# Side-chain swaps in an antibody against a DUF2288 domain-containing protein

The target was a DUF2288 domain-containing protein.

Target sequence: MSSPQSPEEIKAKLNLETSRIHWHELQTYYARGQVVRVAPELDLLNVAAQLAADNKAQFEHWMSGGQVGEVAPDLARAWYDRNAELWAVVIAPWVLVQDRSGERLH

Starting antibody Fv, numbered sequentially along each chain: VH: QVQLVQSGAEVKKPGASVKVSCKASGYTFTSPYISWVRQAPGQGLEWMGWINLYSGETNYAQKLQGRVTMTTDTSTSTAYMELRSLRSDDTAVYYCARGRGFFPSLLGLWGRGTLVTVSS VL: DIQMTQSPSSVSASVGDRVTITCRASQGIYIFLAWYQQKPGKAPKLLIYAADALESGVPSRFSGSGSGTDFTLTISSLQPEDFATYYCQQRFDYPFTFGGGTKVEIK

Predicted complex (target, then binder):
């Protein structure tokens, strides 16, 4: 039995597992309630590491600010229509997704 | 261990308001949404809206917009639903239900319901 | 609003029967469809989500299928505890509407 990993150790491991994926490939996971939206201003790997570390206080803060939460139906439809390319990280059973299109197009 | 405990039955007159509470015990931050669903006697289910327990963000069914207010007290993990300007067709059992994961629409855990009777 | 039409509105069946309930959406909803069971005086209970995924603790005699507009809930061999009303719910877009229900009762 290994010791619990720190958030920083978890984040380093997850950096190797982060992927770019198109929304059409995520839609089944979304329908199953497994997709979590992460705002573009947050560090996706840090959010994933804090989730894996069960950091309730940090998630409560992010949810209070609207920075982490559901993919609303209208956003999911917009992503479907353009088959959005998203960054994704898996913390089972969750798939955390982040839309980077706005930060690159300008 | 995880439960939604709702306030007791209410009898109201037309024109009044009702406020139903829903206390979430066994709370987890990965299920932040409480939805409200009502069921008139002998009828089907009607989605009313949801509230995020942390942000206070709400989404109301348009049919109820202007008459419903959902609020939260995060210190007690309690959601509230207030329905104003009551009519006889608001007589129903009002359920709170916890969204599964980050999905307010997937209702995996339900309270026992609160009967609200609106009669002259 | 997306309208959900369930049929039949009721079915009389015996223990051991195969029961099939259908749900039709007024527009395509992909697999954003859940099924609930409700017994008299009780809150609804989630059975199936994403059209075909069984909720934890739900017996394997329950199954769901479909995508787009046409969906089916099947009980392969009806048990005494399955006499209840069944509701579909679309989760594609607001408001998250329910079907009118299908009551499964003793023949």
């Amino acid at each position: 039995m290994s010791s619990p990993q720190s958030p920083e150790e978890i984040k380093a491991k997850l950096n190797l597992e982060t992927s770019r994926i198109h929304w059409h490939e995520l839609q089944t996971y979304y329908a199953r309630g497994q997709v979590v939206r992460v705002a573009p201003e947050l560090d996706l790997l840090n959010v994933a590491a804090q989730l894996a570390a069960d950091n309730k206080a940090q998630f409560e803060h992010w949810m209070s600010g609207g920075q982490v939460g559901e993919v609303a139906p209208d956003l999911a439809r917009a992503w479907y229509d353009r088959n959005a390319e998203l960054w994704a990280v898996v913390i089972a059973p969750w798939v955390l997704v982040q839309d980077r299109s706005g930060e690159r197009l300008h | 261990q995880v439960q939604l405990v709702q306030s007791g039955a209410e009898v109201k007159k037309p024109g009044a308001s009702v406020k139903v509470s829903c206390k979430a015990s066994g709370y987890t931050f990965t299920s932040p949404y409480i939805s409200w669903v009502r069921q008139a006697p002998g009828q089907g289910l009607e989605w009313m809206g949801w509230i995020n327990l942390y942000s206070g963000e709400t989404n109301y069914a348009q049919k109820l917009q202007g008459r419903v207010t959902m609020t939260t007290d995060t210190s007690t993990s309690t959601a509230y639903m207030e329905l104003r300007s009551l009519r006889s067709d608001d007589t129903a059992v009002y359920y709170c239900a916890r969204g599964r994961g980050f999905f307010p629409s997937l209702l995996g855990l339900w309270g026992r319901g609160t009967l609200v009777t609106v009669s002259s | 609003d997306i309208q959900m039409t369930q049929s039949p509105s009721s079915v009389s069946a015996s223990v051991g029967d195969r029961v099939t309930i259908t749900c039709r959406a007024s527009q395509g909803i992909y697999i954003f469809l859940a099924w609930y069971q409700q017994k008299p005086g009780k809150a609804p209970k989630l059975l199936i989500y994403a059209a075909d995924a069984l909720e934890s603790g739900v017996p394997s005699r329950f199954s769901g299928s479909g995508s787009g507009t046409d969906f089916t809930l099947t009980i392969s061999s009806l048990q005494p505890e399955d006499f209840a009303t069944y509701y579909c719910q679309q989760r594609f877009d607001y408001p998250f509407t329910f079907g009118g229900g299908t009551k499964v009762e003793i023949k």

All structures and binding effects described here were computed, not measured.

## Step 1: heavy-chain W50Y and light-chain D52R

Heavy-chain W50 grazed target E70, while light-chain D52 formed a salt bridge with target R32. With both swaps, the antibody was predicted to grip more loosely than the starting design. Y50 hydrogen-bonded to E70, but R52 found no steady partner. Trading the salt bridge for a like charge probably outweighed the new bond.

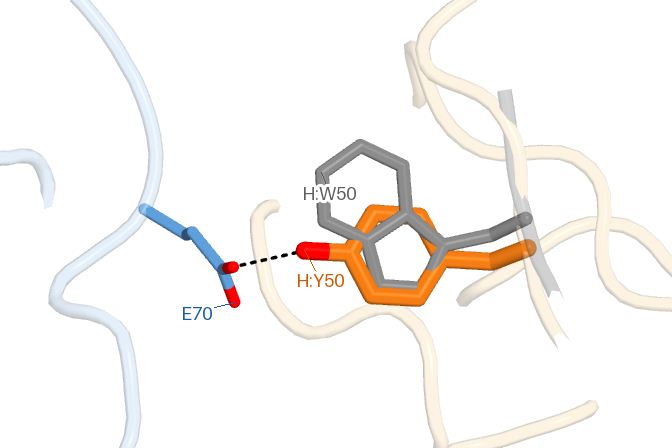
Heavy-chain W50Y beside target E70, with the old side chain gray, the new one orange and the target blue. The close-ups each come from a single predicted structure, whose polar contacts are dashed; the text follows the consensus of the predictions, so the two can differ.

## Step 2: light-chain F32L and R91E

F32 rested against target Y30 and A31, and R91 hydrogen-bonded to the A31 backbone. The variant was predicted to enhance affinity and became the best design so far. L32 kept both contacts, E91 made no lasting ones, and heavy-chain Y33 gained a hydrogen bond to target E70. Leucine apparently sufficed for this patch, though neither swap could be credited alone.

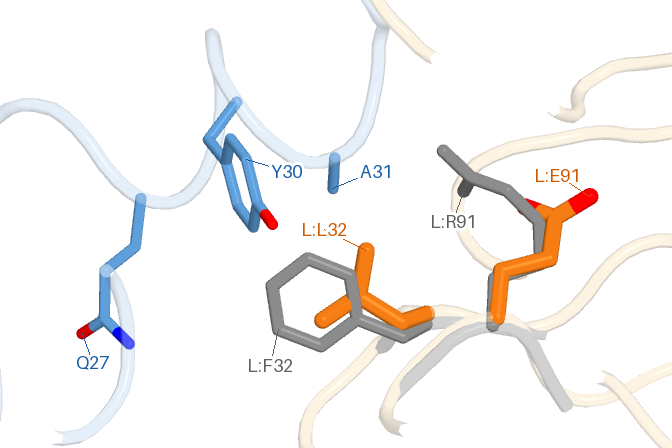
Light-chain F32L and R91E with target Q27, Y30 and A31.

## Step 3: heavy-chain F102L and light-chain Y94M

Heavy-chain F102 nestled among target V36, F59, M63, G69 and W94, and light-chain Y94 lay against target P73. Predicted binding was far lower than for the best design so far. The complex could not be modelled with confidence, leaving no contacts to interpret. Losing the ring from that largely hydrophobic pocket was a plausible cause.

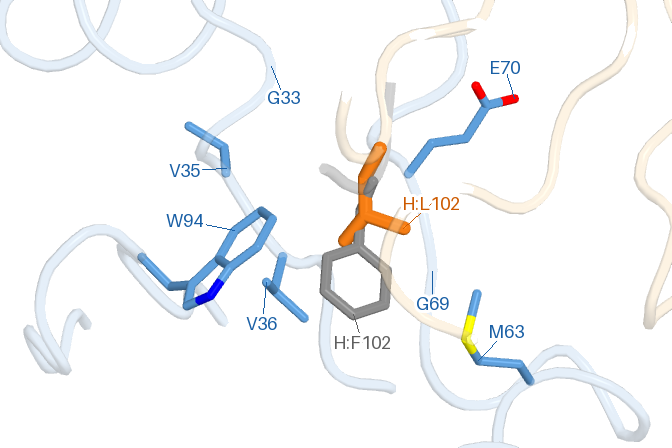
Heavy-chain F102L amid target G33, V35, V36, M63, G69, E70 and W94.

## Step 4: heavy-chain Y54K and light-chain Y30S

Heavy-chain Y54 leaned on target E60 and M63, while light-chain Y30 touched target Q27 and hydrogen-bonded to T28. In predicted binding, the pair was a setback. K54 reached E60 and S64 but left M63 and formed no salt bridge, and S30 lost steady contact. Less surface coverage at either site could explain it.

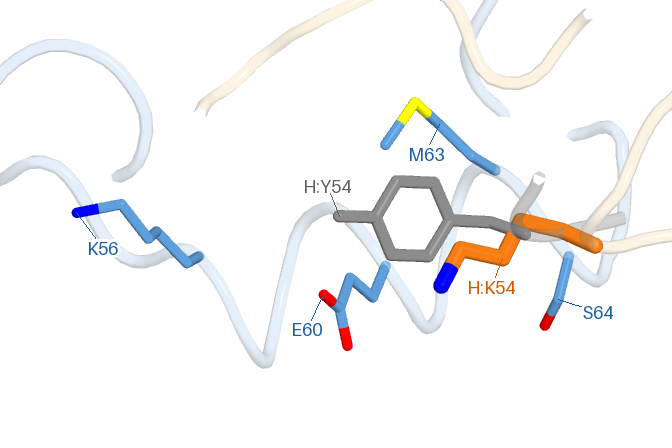
Heavy-chain Y54K near target K56, E60, M63 and S64.

## Step 5: heavy-chain Y54R and light-chain D93Y

Heavy-chain Y54 again started against target E60 and M63, and light-chain D93 only brushed target P73. Following these swaps, the target was expected to be bound far worse. R54 kept only M63, Y93 found no partner, and heavy-chain F29 and P32 lost target K56 and M63, respectively. A positive charge at 54 seemed a poor substitute for the ring, despite the nearby glutamate.

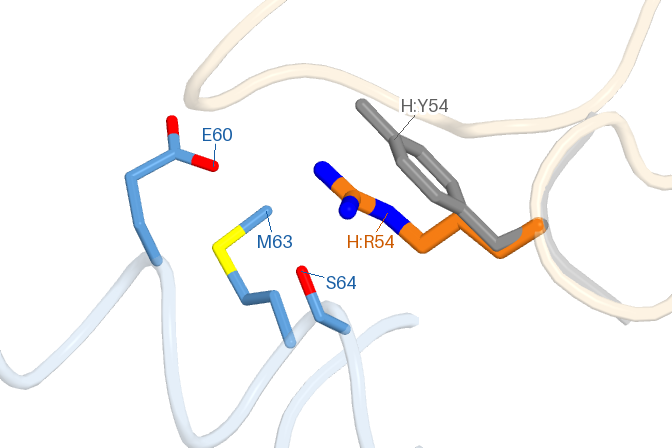
Heavy-chain Y54R with target E60, M63 and S64, the old binder laid onto the new pose.

## Step 6: heavy-chain S55Y

S55 sat lightly against target M63 and S64. With tyrosine there, modelled engagement waned. Y55 packed against both and hydrogen-bonded to the M63 backbone, but heavy-chain P32 lost M63, and heavy-chain Y33 lost packing and a hydrogen bond with target E70. The larger side chain probably made its contacts at its neighbors' expense.

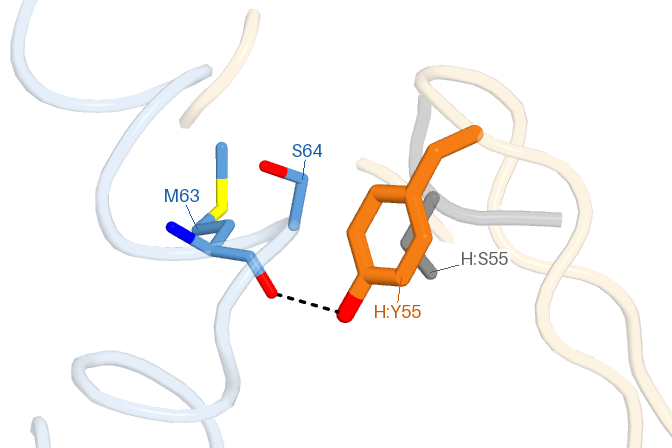
Heavy-chain S55Y with target M63 and S64, the old binder laid onto the new pose.

## Step 7: light-chain E91L

E91 had no steady contact with the target. Once it became leucine, the antibody was predicted to grip more tightly, and this became the best design so far. L91 made no steady contact either, but heavy-chain R100 and F102 gained hydrogen bonds to the backbones of target R32 and G33, respectively. The benefit looked indirect: an uncharged residue may have helped the heavy-chain CDR3 loop settle.

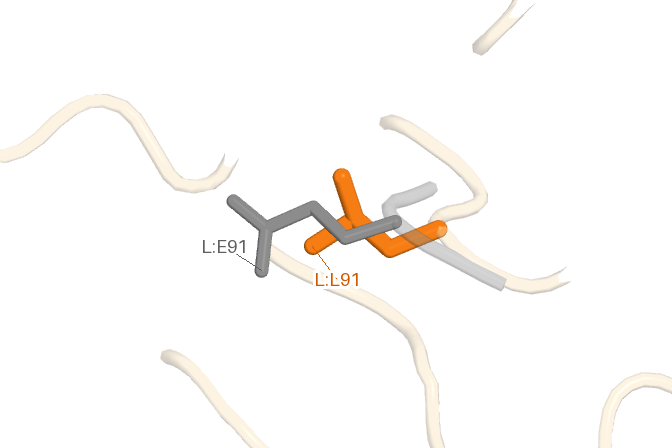
Light-chain E91L, with no target residue close enough to be drawn.

## Step 8: heavy-chain F103L and light-chain Y30T

Heavy-chain F103 touched target Y30, and light-chain Y30 touched target Q27. The variant was predicted to raise affinity and took over as the best design so far. L103 contacted target Y30, A31 and G33, while light-chain T30 met target Y80. Branched leucine may have fitted this helix end more closely than a flat ring, although the swaps were not tried separately.

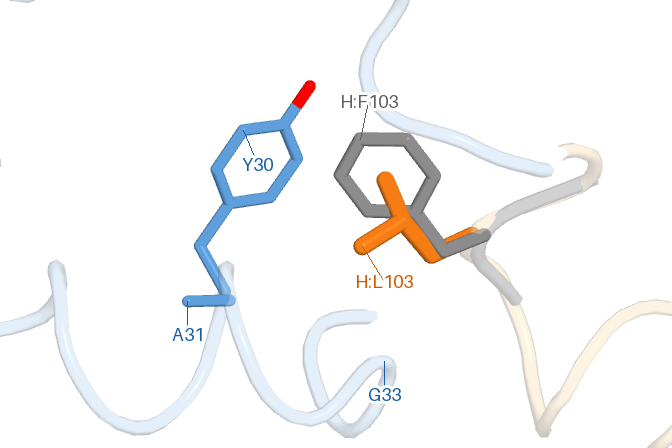
Heavy-chain F103L against target Y30, A31 and G33.

## Step 9: heavy-chain G101R and F102L

G101 skimmed target G33 and W94. F102 contacted target V36, M63, G69 and W94 and shared a backbone hydrogen bond with G33. For this pair, computed binding was lower. R101 formed a salt bridge with target E70, but the pose shifted: L102 missed V36 and M63, and heavy-chain F29 left target L51, K56 and F59. The salt bridge apparently could not repay that lost packing.

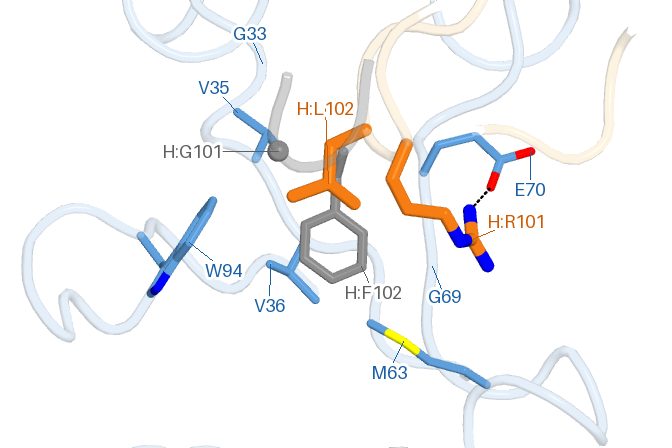
Heavy-chain G101R and F102L with target G33, V35, V36, M63, G69, E70 and W94.

## Step 10: heavy-chain R100T and light-chain Y49K

Heavy-chain R100 now only grazed target R32 and G33, and light-chain Y49, in the framework, lay along R32. In predicted binding, the pair was neither a gain nor a loss, and it was not kept. T100 and K49 preserved those contacts, lysine presumably standing in for the ring with its long hydrocarbon stem.

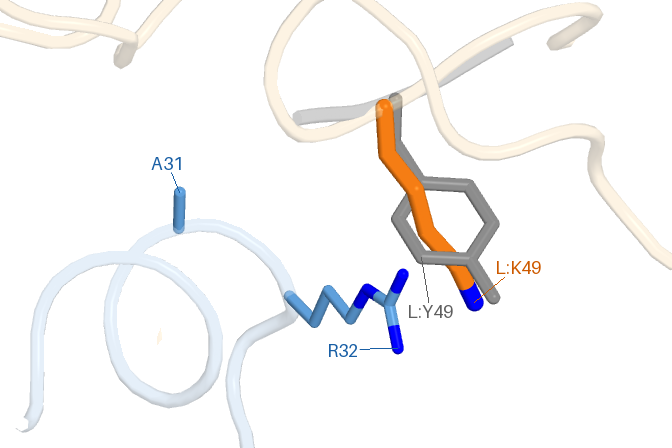
Light-chain Y49K beside target A31 and R32.

## Step 11: light-chain D93G

In the best design so far, D93 formed a salt bridge with target R77. After the swap, the target was expected to be bound about as well, and D93 stayed. Glycine merely brushed target P73 and R77. The bridge seemed to contribute little, as often happens when water competes for the charges.

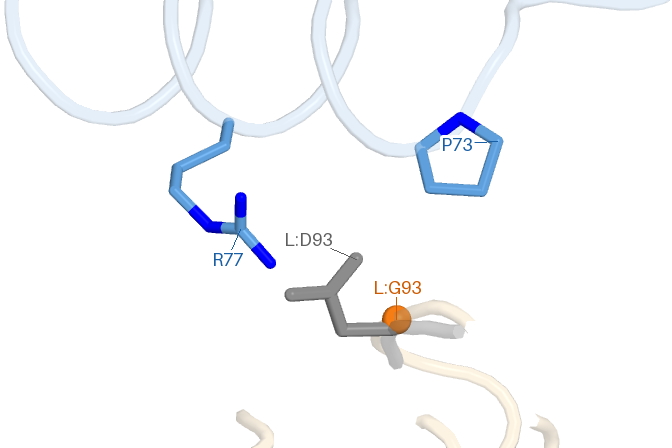
Light-chain D93G near target P73 and R77.

## Step 12: heavy-chain Y54G and L103Y

Y54 hydrogen-bonded to target E60 and packed against E60 and M63, while L103 covered target Y30, A31 and G33. Modelled engagement fell sharply. G54 lost its hold, Y103 missed G33, and heavy-chain T30 and P32 lost target W94 and M63, respectively. Removing the side chain at 54 probably hurt, though the bulkier 103 may have contributed.

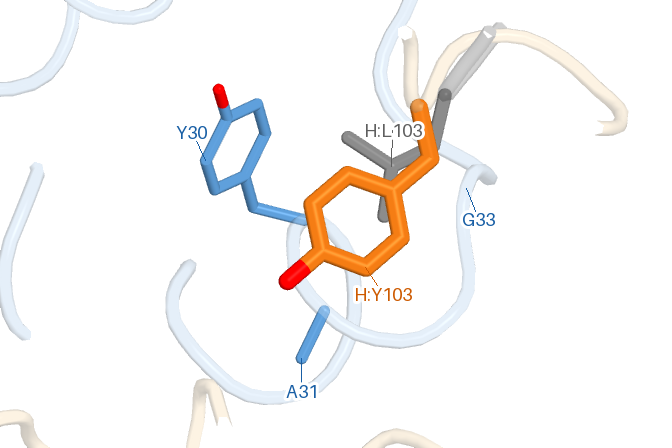
Heavy-chain L103Y with target Y30, A31 and G33.

## Step 13: heavy-chain Y33H and R100Y

Y33 packed against target E70 and hydrogen-bonded to its backbone, while R100 lightly touched target R32 and G33. With both swaps, the predicted grip loosened. H33 bonded to the E70 side chain instead, Y100 stayed peripheral, and heavy-chain L103 lost G33. Histidine may have been too short to reach the backbone, but the contacts did not settle the cause.

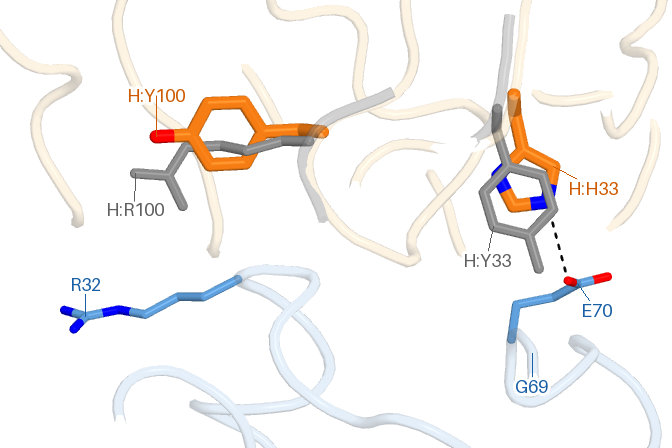
Heavy-chain Y33H and R100Y with target R32, G69 and E70.

## Step 14: heavy-chain F102R

F102 occupied the pocket formed by target V36, M63, G69 and W94, its backbone bonded to G33. This swap was predicted to lower affinity greatly. R102 kept the backbone bond and W94 contact and added a salt bridge to target E70, but abandoned V36, M63 and G69. Heavy-chain Y33 also lost its bond to the E70 backbone. This single swap suggested that filling the pocket mattered much more than pairing charges.

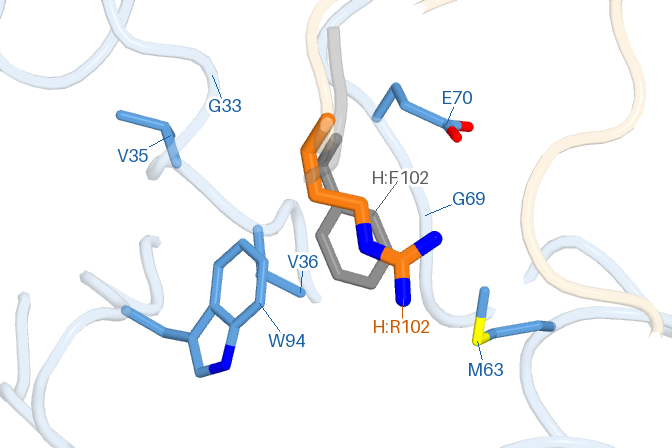
Heavy-chain F102R amid target G33, V35, V36, M63, G69, E70 and W94.

## Step 15: heavy-chain R100L and L103M

R100 sat at the fringe of target R32 and G33, and L103 touched target Y30, A31 and G33. Predicted binding held steady, and the pair was not adopted. L100 remained peripheral, while M103 kept Y30 and G33 but lost A31. Another flexible, nonpolar side chain seemed adequate at 103.

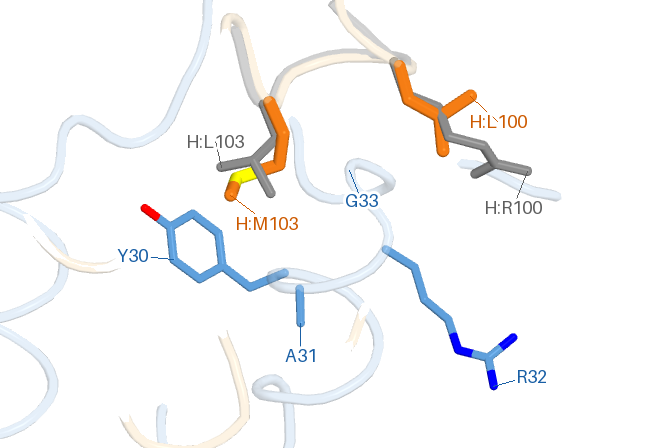
Heavy-chain R100L and L103M with target Y30, A31, R32 and G33.

## What this target wants from a binder

The best design came from step 8 and carried heavy-chain F103L with light-chain Y30T, F32L and R91L. It was predicted to bind far better than the start, with a confidently modelled interface.

Final sequence: VH: QVQLVQSGAEVKKPGASVKVSCKASGYTFTSPYISWVRQAPGQGLEWMGWINLYSGETNYAQKLQGRVTMTTDTSTSTAYMELRSLRSDDTAVYYCARGRGFLPSLLGLWGRGTLVTVSS VL: DIQMTQSPSSVSASVGDRVTITCRASQGITILLAWYQQKPGKAPKLLIYAADALESGVPSRFSGSGSGTDFTLTISSLQPEDFATYYCQQLFDYPFTFGGGTKVEIK

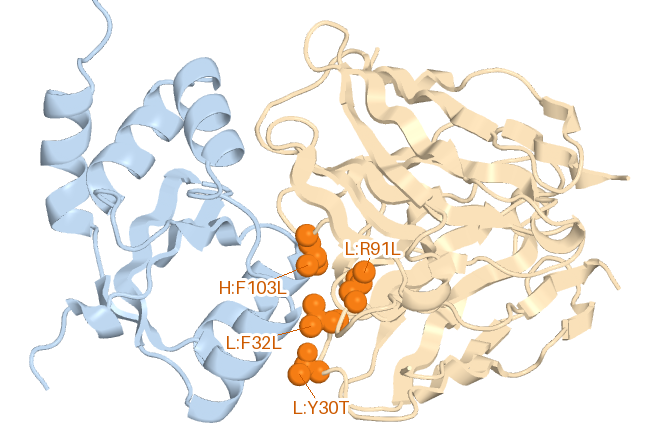
The final complex, with the target pale blue, the binder pale orange and the side chains changed from the start as orange spheres.

The predictions favored an aromatic anchor at heavy-chain 102, filling the pocket of target V36, M63, G69 and W94. They also favored tyrosine at heavy-chain 54 against target E60 and M63, tyrosine at heavy-chain 33 reaching the E70 backbone, and a small residue at heavy-chain 55. Heavy-chain F29, never swapped, covered target L51, K56 and F59.

Around target Y30 and A31, medium-sized nonpolar side chains at heavy-chain 103 and light-chain 32 fared well, though always in paired swaps. Leucine beat glutamate at light-chain 91 without steadily touching the target. Heavy-chain 100 and light-chain 49 and 93 appeared more forgiving.

The predictions argued against shrinking or charging the aromatic residues at heavy-chain 54 and 102, adding bulk at heavy-chain 55, and giving up hydrophobic packing for a salt bridge to target E70.